A glutamine, polar among mostly hydrophobic neighbors, sits in the helical binding site of this target, a DUF721 domain-containing protein. The binder is a 112-residue nanobody, numbered sequentially rather than by an antibody scheme. All structures and outcomes here are computed, and none comes from a binding measurement.

Target sequence: MSRTNDKTLKEALEQMLKAYKLKNKYDETFAVSSWEEVVGKAVANRTKEIYISNKKLFVRIESSVVKNQLVIMRSQILQSLNEKAGAIVVEEIVFL

Starting nanobody: EVQLVESGGGLVQAGGSLRLSCVASGIPSEDLFLAWYRQPPGNERDWVATILLGLPKLADSVKGRFTVSRDNAKNTLYLQMNSLEPEDTATYYCWDLLDEIWGQGTLVTVSS

In silico complex, binder last:
């Protein structure tokens, strides 16, 4: 393998890593922005904190009553978020 | 003032069907987060079904027999109950999750 091929492979890997980082950030932003569309404005307004880390969606809900019902709905919410993203961007929802 | 009115209960033979309605008033449809609960005679209220916008979830005990749906134009939550069993006998309540308000209930009696 020539040194030109080695440089091209390194450059391709760097471009793939950059695209992967941008794609991941985009997917995280999209999933967070889709929260209101999935759970509705009233629930979204009661959401104090929401973010994604390591494909886990962390959500802080002010009301324990709302939180308990969202726990019941957890799998449906997860599926809807990923369907809107067109990819598996969330693997677990963690209620804080 | 938020009010929930359940209807559609009654006496039905085992294997029959009923459709319950819960009409919500005093709240915009976009603010509705409603669930069905039931209270068998002499027992605590048990969760039956929840619908979050268009996302339904049923309790395991009724999965496959019941469906939950909602009509936003009418501010109405429905519970379609098929293949009813005597164990389904209960007063069925609609619950407004966000306002923490219960309806008056509608009695369902399933005879063997």
């Amino acid at each position: 393998m020539s040194r030109t091929n080695d440089k091209t492979l390194k450059e391709a890997l760097e471009q793939m890593l950059k695209a992967y980082k941008l794609k991941n950030k985009y997917d995280e932003t999209f999933a967070v922005s889709s929260w209101e569309e999935v759970v509705g404005k009233a629930v979204a307004n009661r959401t104090k904190e929401i973010y994604i880390s390591n494909k886990k969606l962390f959500v802080r809900i002010e009301s324990s009553v709302v939180k308990n019902q969202l726990v019941i709905m957890r799998s449906q919410i997860l599926q809807s978020l990923n369907e809107k993203a067109g990819a598996i961007v969330v693997e677990e929802i963690v209620f804080l | 003032e938020v009010q929930l009115v359940e209807s559609g209960g009654g006496l039905v033979q085992a294997g029959g069907s009923l459709r319950l309605s819960c009409v919500a008033s005093g709240i915009p449809s976009e603010d509705l987060f409603l669930a069905w609960y039931r209270q068998p005679p002499g027992n605590e209220r048990d969760w039956v079904a929840t619908i979050l916008l268009g996302l339904p979830k049923l309790a395991d005990s009724v999965k496959g027999r019941f469906t939950v749906s909602r009509d936003n134009a009418k501010n109405t939550l429905y519970l379609q109950m098929n293949s009813l069993e005597p164990e389904d006998t209960a007063t069925y309540y609609c619950w407004d999750l966000l306002d923490e308000i219960w309806g008056q209930g509608t009695l369902v009696t399933v005879s063997s």

That glutamine, the target's Gln69, hydrogen-bonds to the nanobody's framework Tyr37 and CDR2 Thr50. Each variant makes one change to the nanobody's running best, initially the starting design, and is compared with it.

## L98Y

With L98Y in CDR3, predicted affinity falls sharply. Leu98 lies against the target's Arg46, whereas the tyrosine variant cannot be placed reliably. Aromatic rings often pair well with arginine, but this spot may favor leucine's smaller, nonpolar shape.

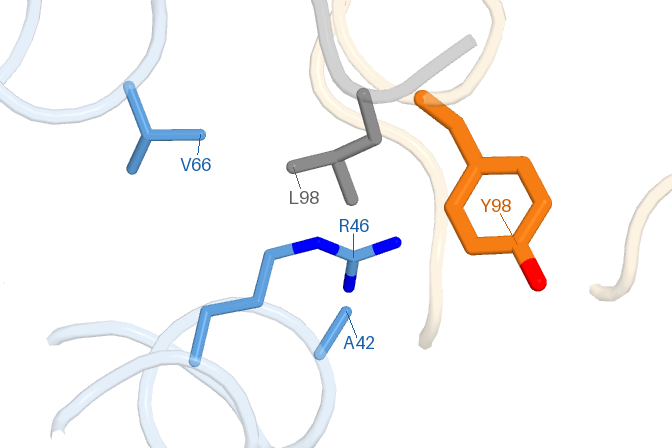
L98Y laid onto the earlier design's pose, with the old side chain gray, the new one orange and target Ala42, Arg46 and Val66 blue. Dashes in these pictures mark polar contacts in a single prediction; the text counts only contacts that most of the models share.

## F33V

F33V, in CDR1, makes the nanobody much less likely to bind, by the model. Phe33 touches the target's Val43, Gln69 and Leu70, and with valine the binding position becomes uncertain. Valine is hydrophobic too, but probably too short to replace the ring.

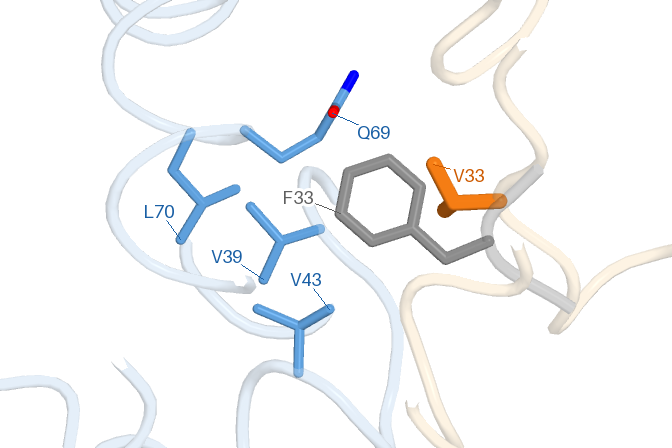
F33V with target Val39, Val43, Gln69 and Leu70.

## E30D

The CDR1 change E30D leaves predicted affinity about level, and Glu30 stays. Neither acid holds a lasting contact with the target, so shortening the side chain plausibly matters little. The nanobody's Glu100 lets go of target Val65 at no evident cost.

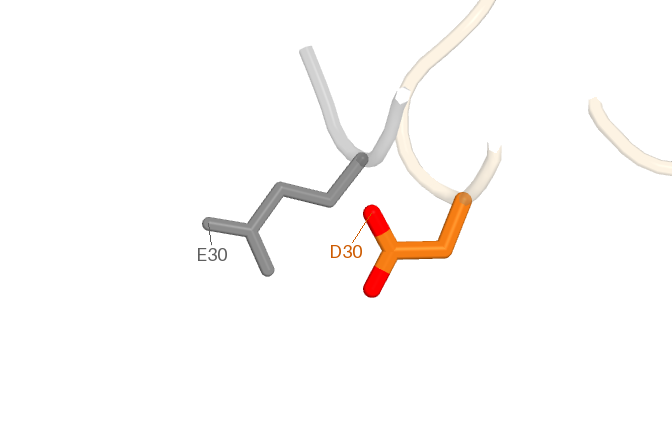
E30D, with no target residue near enough to draw.

## L55Q

Predicted affinity drops steeply with L55Q in CDR2. Leu55 rests along a target helix at Gln76, Ile77 and Ser80, while the glutamine variant has no dependable pose. Although that surface is partly polar, an amide seems a poor substitute for leucine's nonpolar contact.

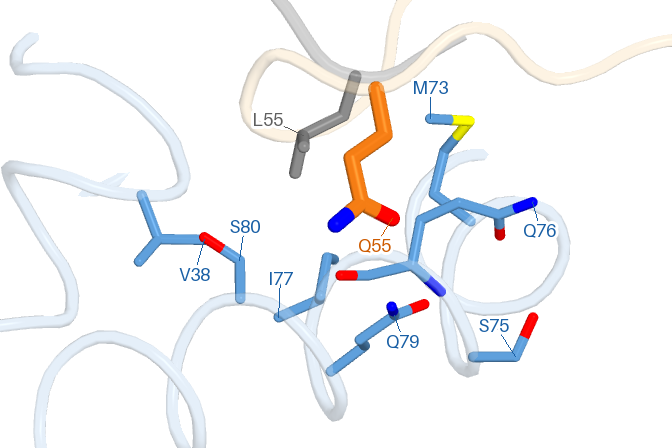
L55Q laid onto the earlier design's pose, with target Met73, Gln76, Ile77 and Ser80.

## L98K

L98K yields a variant that is less likely to bind, by the model. Leucine's contact with target Arg46 gives way to an uncertain pose. Lysine would bring a positive charge close to another, and, like tyrosine, it lacks leucine's compact hydrocarbon shape.

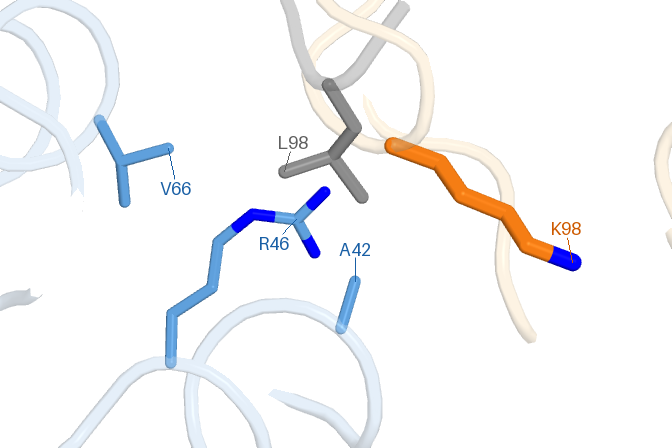
L98K with target Ala42, Arg46 and Val66.

## K57N

Under K57N in CDR2, predicted affinity falls a long way. Lys57 lies against the target's Met73 and Gln76, and the model settles on no position for the asparagine variant. Lysine's long carbon stem can serve as a packing surface, which asparagine probably cannot match.

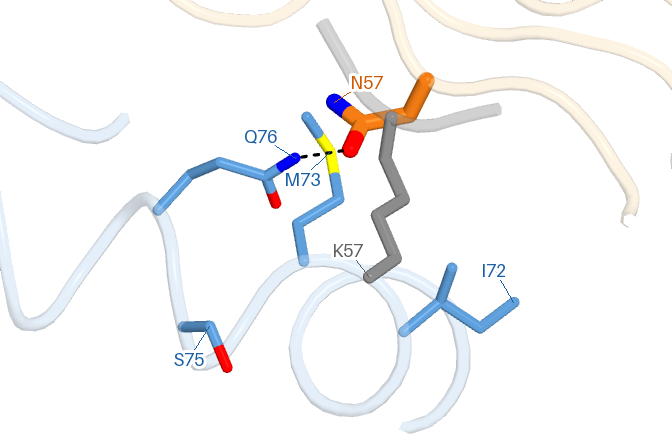
K57N with target Ile72, Met73, Ser75 and Gln76.

## L52F

L52F, also in CDR2, lowers predicted affinity. Leu52 meets the target's Val39 and Ile77, but the phenylalanine variant's placement is unreliable. Both side chains are hydrophobic, so the likely issue is fitting a broad, rigid ring among these aliphatic residues.

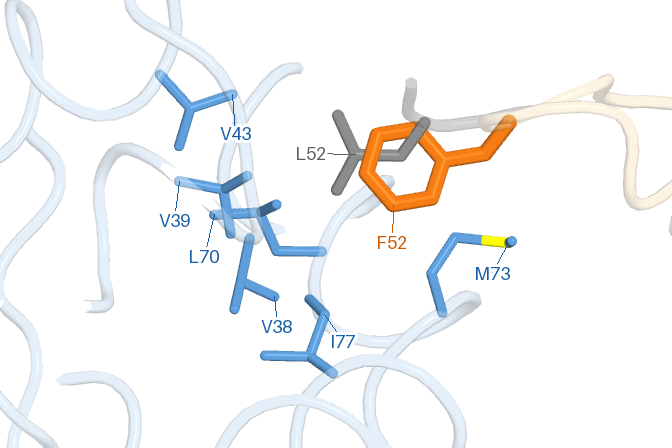
L52F with target Val39, Val43, Leu70, Met73 and Ile77.

## L97R

The CDR3 change L97R leaves the nanobody far less likely to bind, by the model. Leu97 covers the target's Val65, Val66 and Gln69, and with arginine no trustworthy pose emerges. A long, charged side chain is presumably ill suited to a patch of valines.

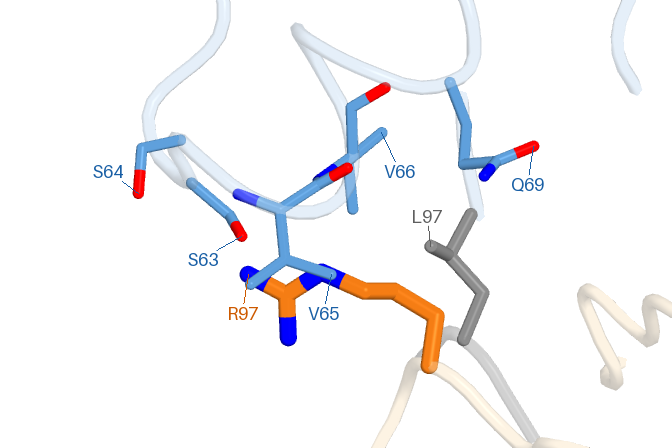
L97R laid onto the earlier design's pose, with target Ser63, Val65, Val66 and Gln69.

## L55F

With L55F, predicted affinity falls heavily. The leucine touches target Gln76, Ile77 and Ser80, while the phenylalanine variant cannot be positioned with confidence. Taken with the glutamine result, this suggests that the spot needs a particular shape as well as a nonpolar side chain.

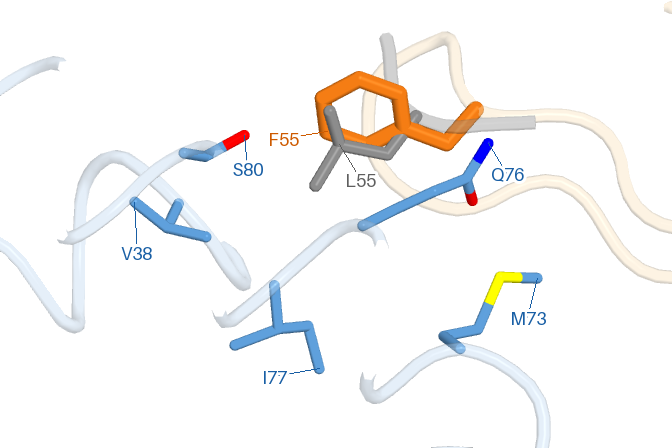
L55F with target Val38, Met73, Gln76, Ile77 and Ser80.

## L53T

With L53T in CDR2, predicted affinity rises, and this variant becomes the running best. Leu53 rests on the target's Val39 and Gly40. Thr53 keeps Val39, adds Val38 and hydrogen-bonds to the Val38 backbone. Threonine probably suits this end of the helix because it offers both a hydroxyl for exposed backbone and a methyl for the valines.

Elsewhere, the nanobody's Glu30 forms a backbone-to-backbone hydrogen bond with target Ala42, Phe33 reaches Val66, and Leu52 reaches Met73. Leu55 slips off target Ile77 and Ser80, and Glu100 off Val65.

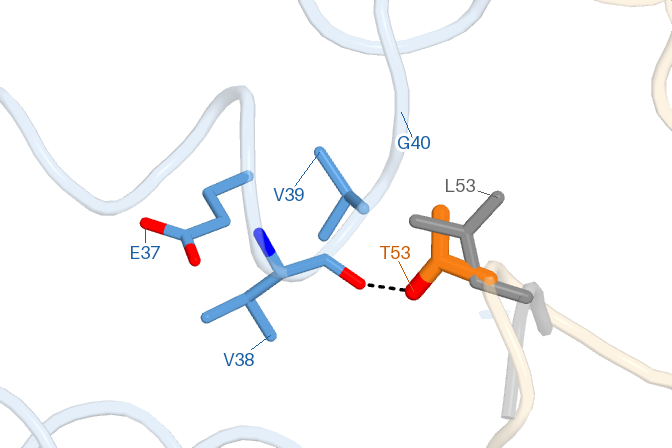
L53T with target Glu37, Val38, Val39 and Gly40.

## P56Y

P56Y, in CDR2, makes the nanobody more likely to bind, by the model, and joins Thr53 in the running best. Pro56 has a backbone hydrogen bond to target Gln76, whereas Tyr56 only grazes Met73 and Gln76, so its own contacts do not explain the gain.

Removing proline may let the nanobody settle differently. Its Asp31 now hydrogen-bonds to the backbone of target Lys41 and touches Ala42, and Leu55 regains Ile77. The Glu30 bond is lost, as are the contacts of Phe33 with target Val66 and Thr53 with the body of Val38.

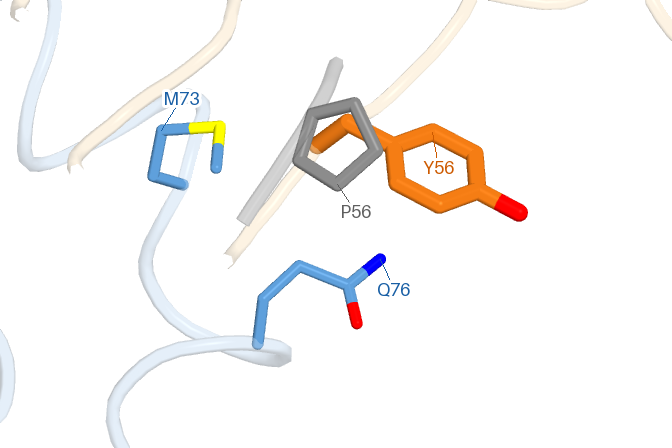
P56Y with target Met73 and Gln76.

## Y56F

Predicted affinity holds roughly steady with Y56F, so Tyr56 remains. Either ring only brushes the target's Met73 and Gln76, and the nanobody's Leu98 picks up target Val43. The tyrosine hydroxyl appears dispensable.

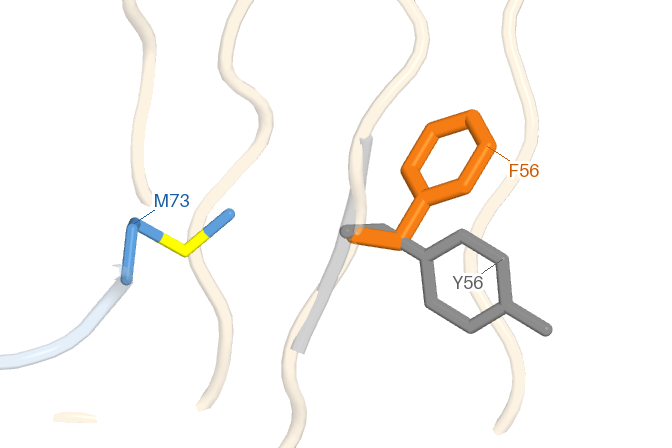
Y56F with target Met73.

## F33P

F33P brings a fall in predicted affinity. Pro33 keeps the target's Val43 but loses Gln69 and Leu70, again suggesting that a small side chain cannot span this patch. The nanobody's Asp31 trades its packing against target Ala42 for Gly40, while Leu98 gains Ala42 and Glu100 gains Val65, without making up the loss.

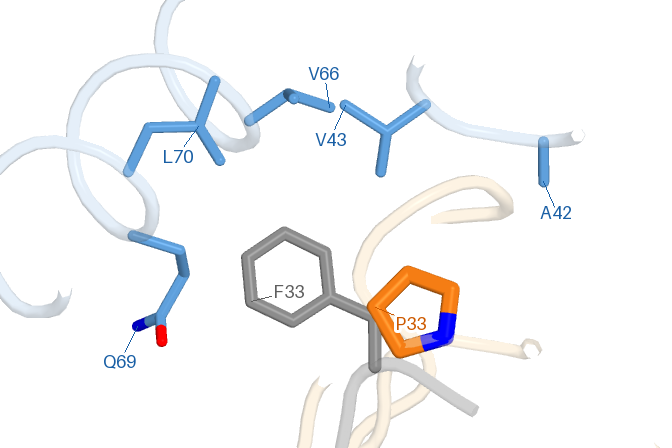
F33P with target Ala42, Val43, Val66, Gln69 and Leu70.

## L55G

The L55G variant is much less likely to bind, by the model. Leucine's contacts with target Gln76, Ile77 and Ser80 shrink to a faint touch on Met73. Nearby Thr53 also loses target Val39 and its bond to Val38, although Leu98 gains Ala42 and Val43. Leu55 may therefore both cover the helix and help hold CDR2 in place.

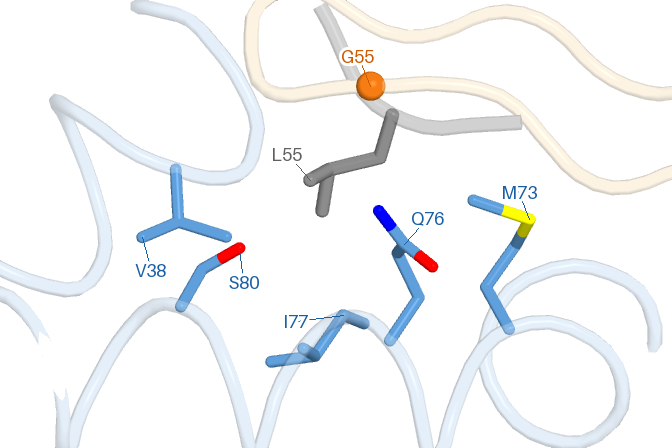
L55G with target Val38, Met73, Gln76, Ile77 and Ser80.

## L52P

L52P sends predicted affinity sharply down. In the running best, Leu52 touches the target's Val39, Met73 and Ile77, and with proline the pose is left in doubt. Proline has less reach and constrains the backbone, so, like phenylalanine, it probably cannot reproduce leucine's fit.

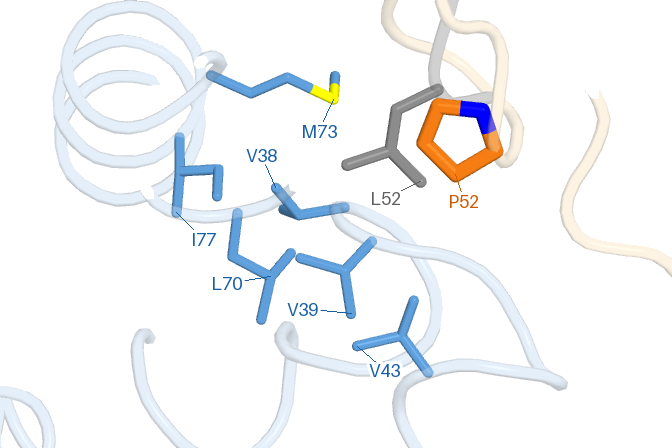
L52P with target Val39, Val43, Leu70, Met73 and Ile77.

## L97V

L97V raises predicted affinity and is carried forward alongside Thr53 and Tyr56. Leu97 at this stage touches the target's Val65 and Gln69. Val97 touches Val66 and Gln69 instead, and the nanobody's Glu100 takes up Val65. A compact hydrophobic side chain may seat CDR3 better against both valines, consistent with the result for arginine.

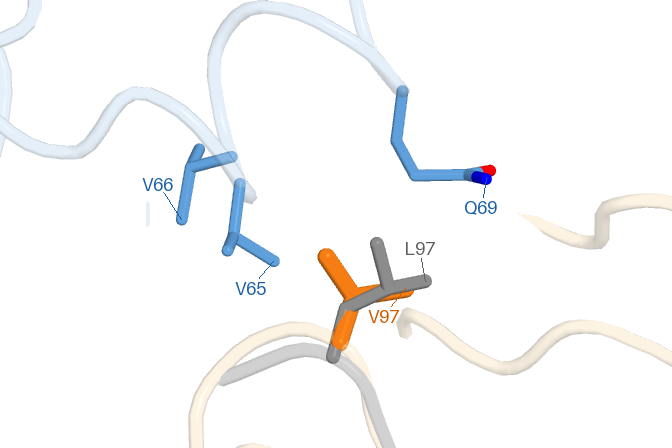
L97V with target Val65, Val66 and Gln69.

## F33E

With F33E, the nanobody is far less likely to bind, by the model. Where phenylalanine meets target Val43, Gln69 and Leu70, glutamate only skims Val43, and its charge probably suits this largely nonpolar patch poorly. The nanobody's Asp31 also loses its backbone-directed bonds to target Lys41 and Ala42 and its packing against Ala42, which Leu98 now touches.

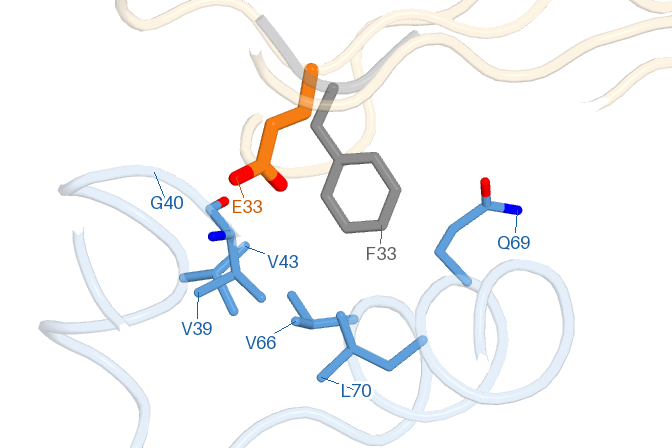
F33E with target Val39, Val43, Val66, Gln69 and Leu70.

## G54H

G54H, in CDR2, leaves predicted affinity essentially unchanged, and Gly54 is kept. Glycine makes no lasting contact, and histidine comes only into light contact with the target's Glu37, Val38 and Ser80. There seems to be room here, but this ring finds little to grip.

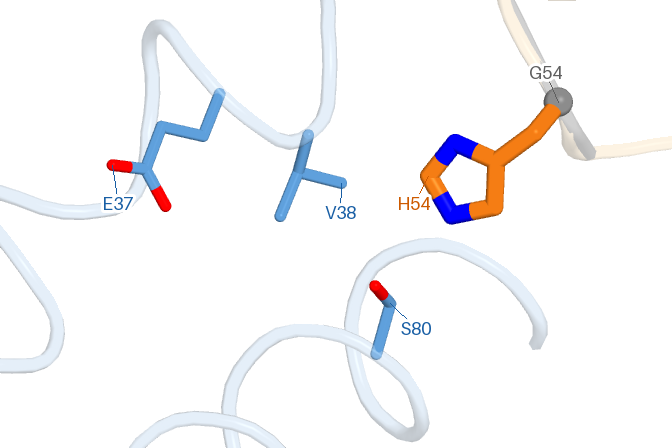
G54H with target Glu37, Val38 and Ser80.

## F33Q

Predicted affinity falls steeply with F33Q. Gln33 hydrogen-bonds to the backbone of target Val39 but gives up the ring's contacts with Val43, Gln69 and Leu70. As with glutamate, the nanobody's Asp31 loses target Lys41 and Ala42 while Leu98 gains Ala42. A new hydrogen bond apparently cannot repay the lost packing, even from an uncharged side chain.

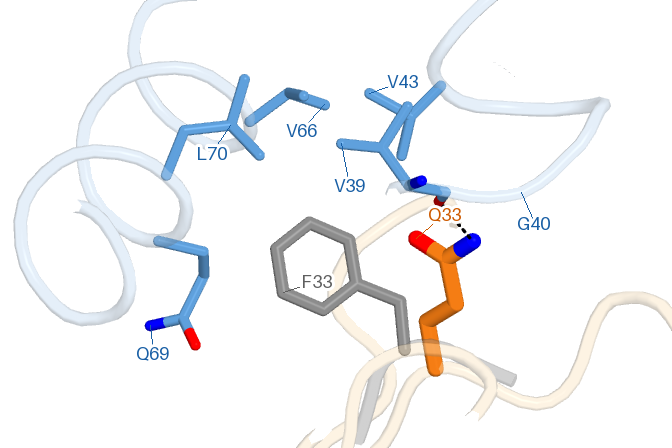
F33Q with target Val39, Val43, Val66, Gln69 and Leu70.

## What the predictions favor

The best design overall combines L53T, P56Y and L97V. Its predicted affinity is far above that of the start, and its interface is modelled with confidence.

Final nanobody: EVQLVESGGGLVQAGGSLRLSCVASGIPSEDLFLAWYRQPPGNERDWVATILTGLYKLADSVKGRFTVSRDNAKNTLYLQMNSLEPEDTATYYCWDVLDEIWGQGTLVTVSS

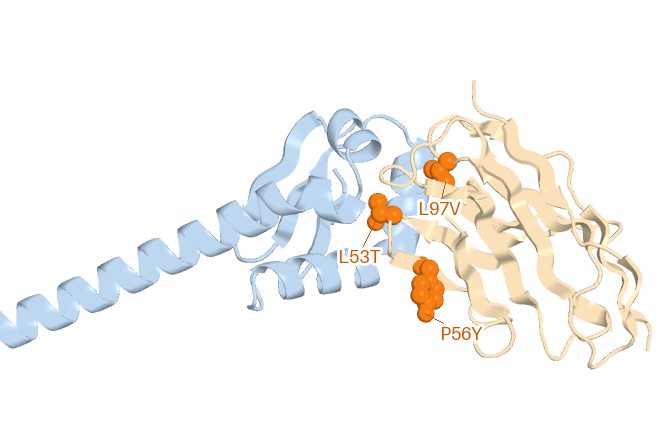
The final complex, with the target pale blue, the nanobody pale orange and the side chains that differ from the start as orange spheres.

The predictions favor closely fitted hydrophobic side chains around the target's Gln69. On the nanobody, that means phenylalanine at 33 against target Val43, Gln69 and Leu70, leucine at 52 against Val39, Met73 and Ile77, and leucine at 55 against Gln76, Ile77 and Ser80. In CDR3, they favor a compact valine at 97 by target Val66 and leucine at 98 by Arg46.

The favored polar side chains reach the target's backbone. Thr53 bonds to target Val38, and Lys57 bonds to Ile72 while lying along Met73 and Gln76. Position 56 does better with an aromatic ring than with proline, despite little direct contact, and positions 30 and 54 tolerate the changes tried.

Several contributors are never varied, so their importance is inferred from contacts alone. Tyr37 and Thr50 hydrogen-bond to target Gln69, and Asp31 to the backbone of Lys41 and Ala42. Trp47 covers target Ile72, while Trp95 and Glu100 meet Val65.

The predictions argue against small or polar residues at 33, any departure from leucine tried at 52, 55 or 98, a short amide at 57 and arginine at 97. In these models, added bulk or an extra hydrogen bond is no substitute for a close nonpolar fit.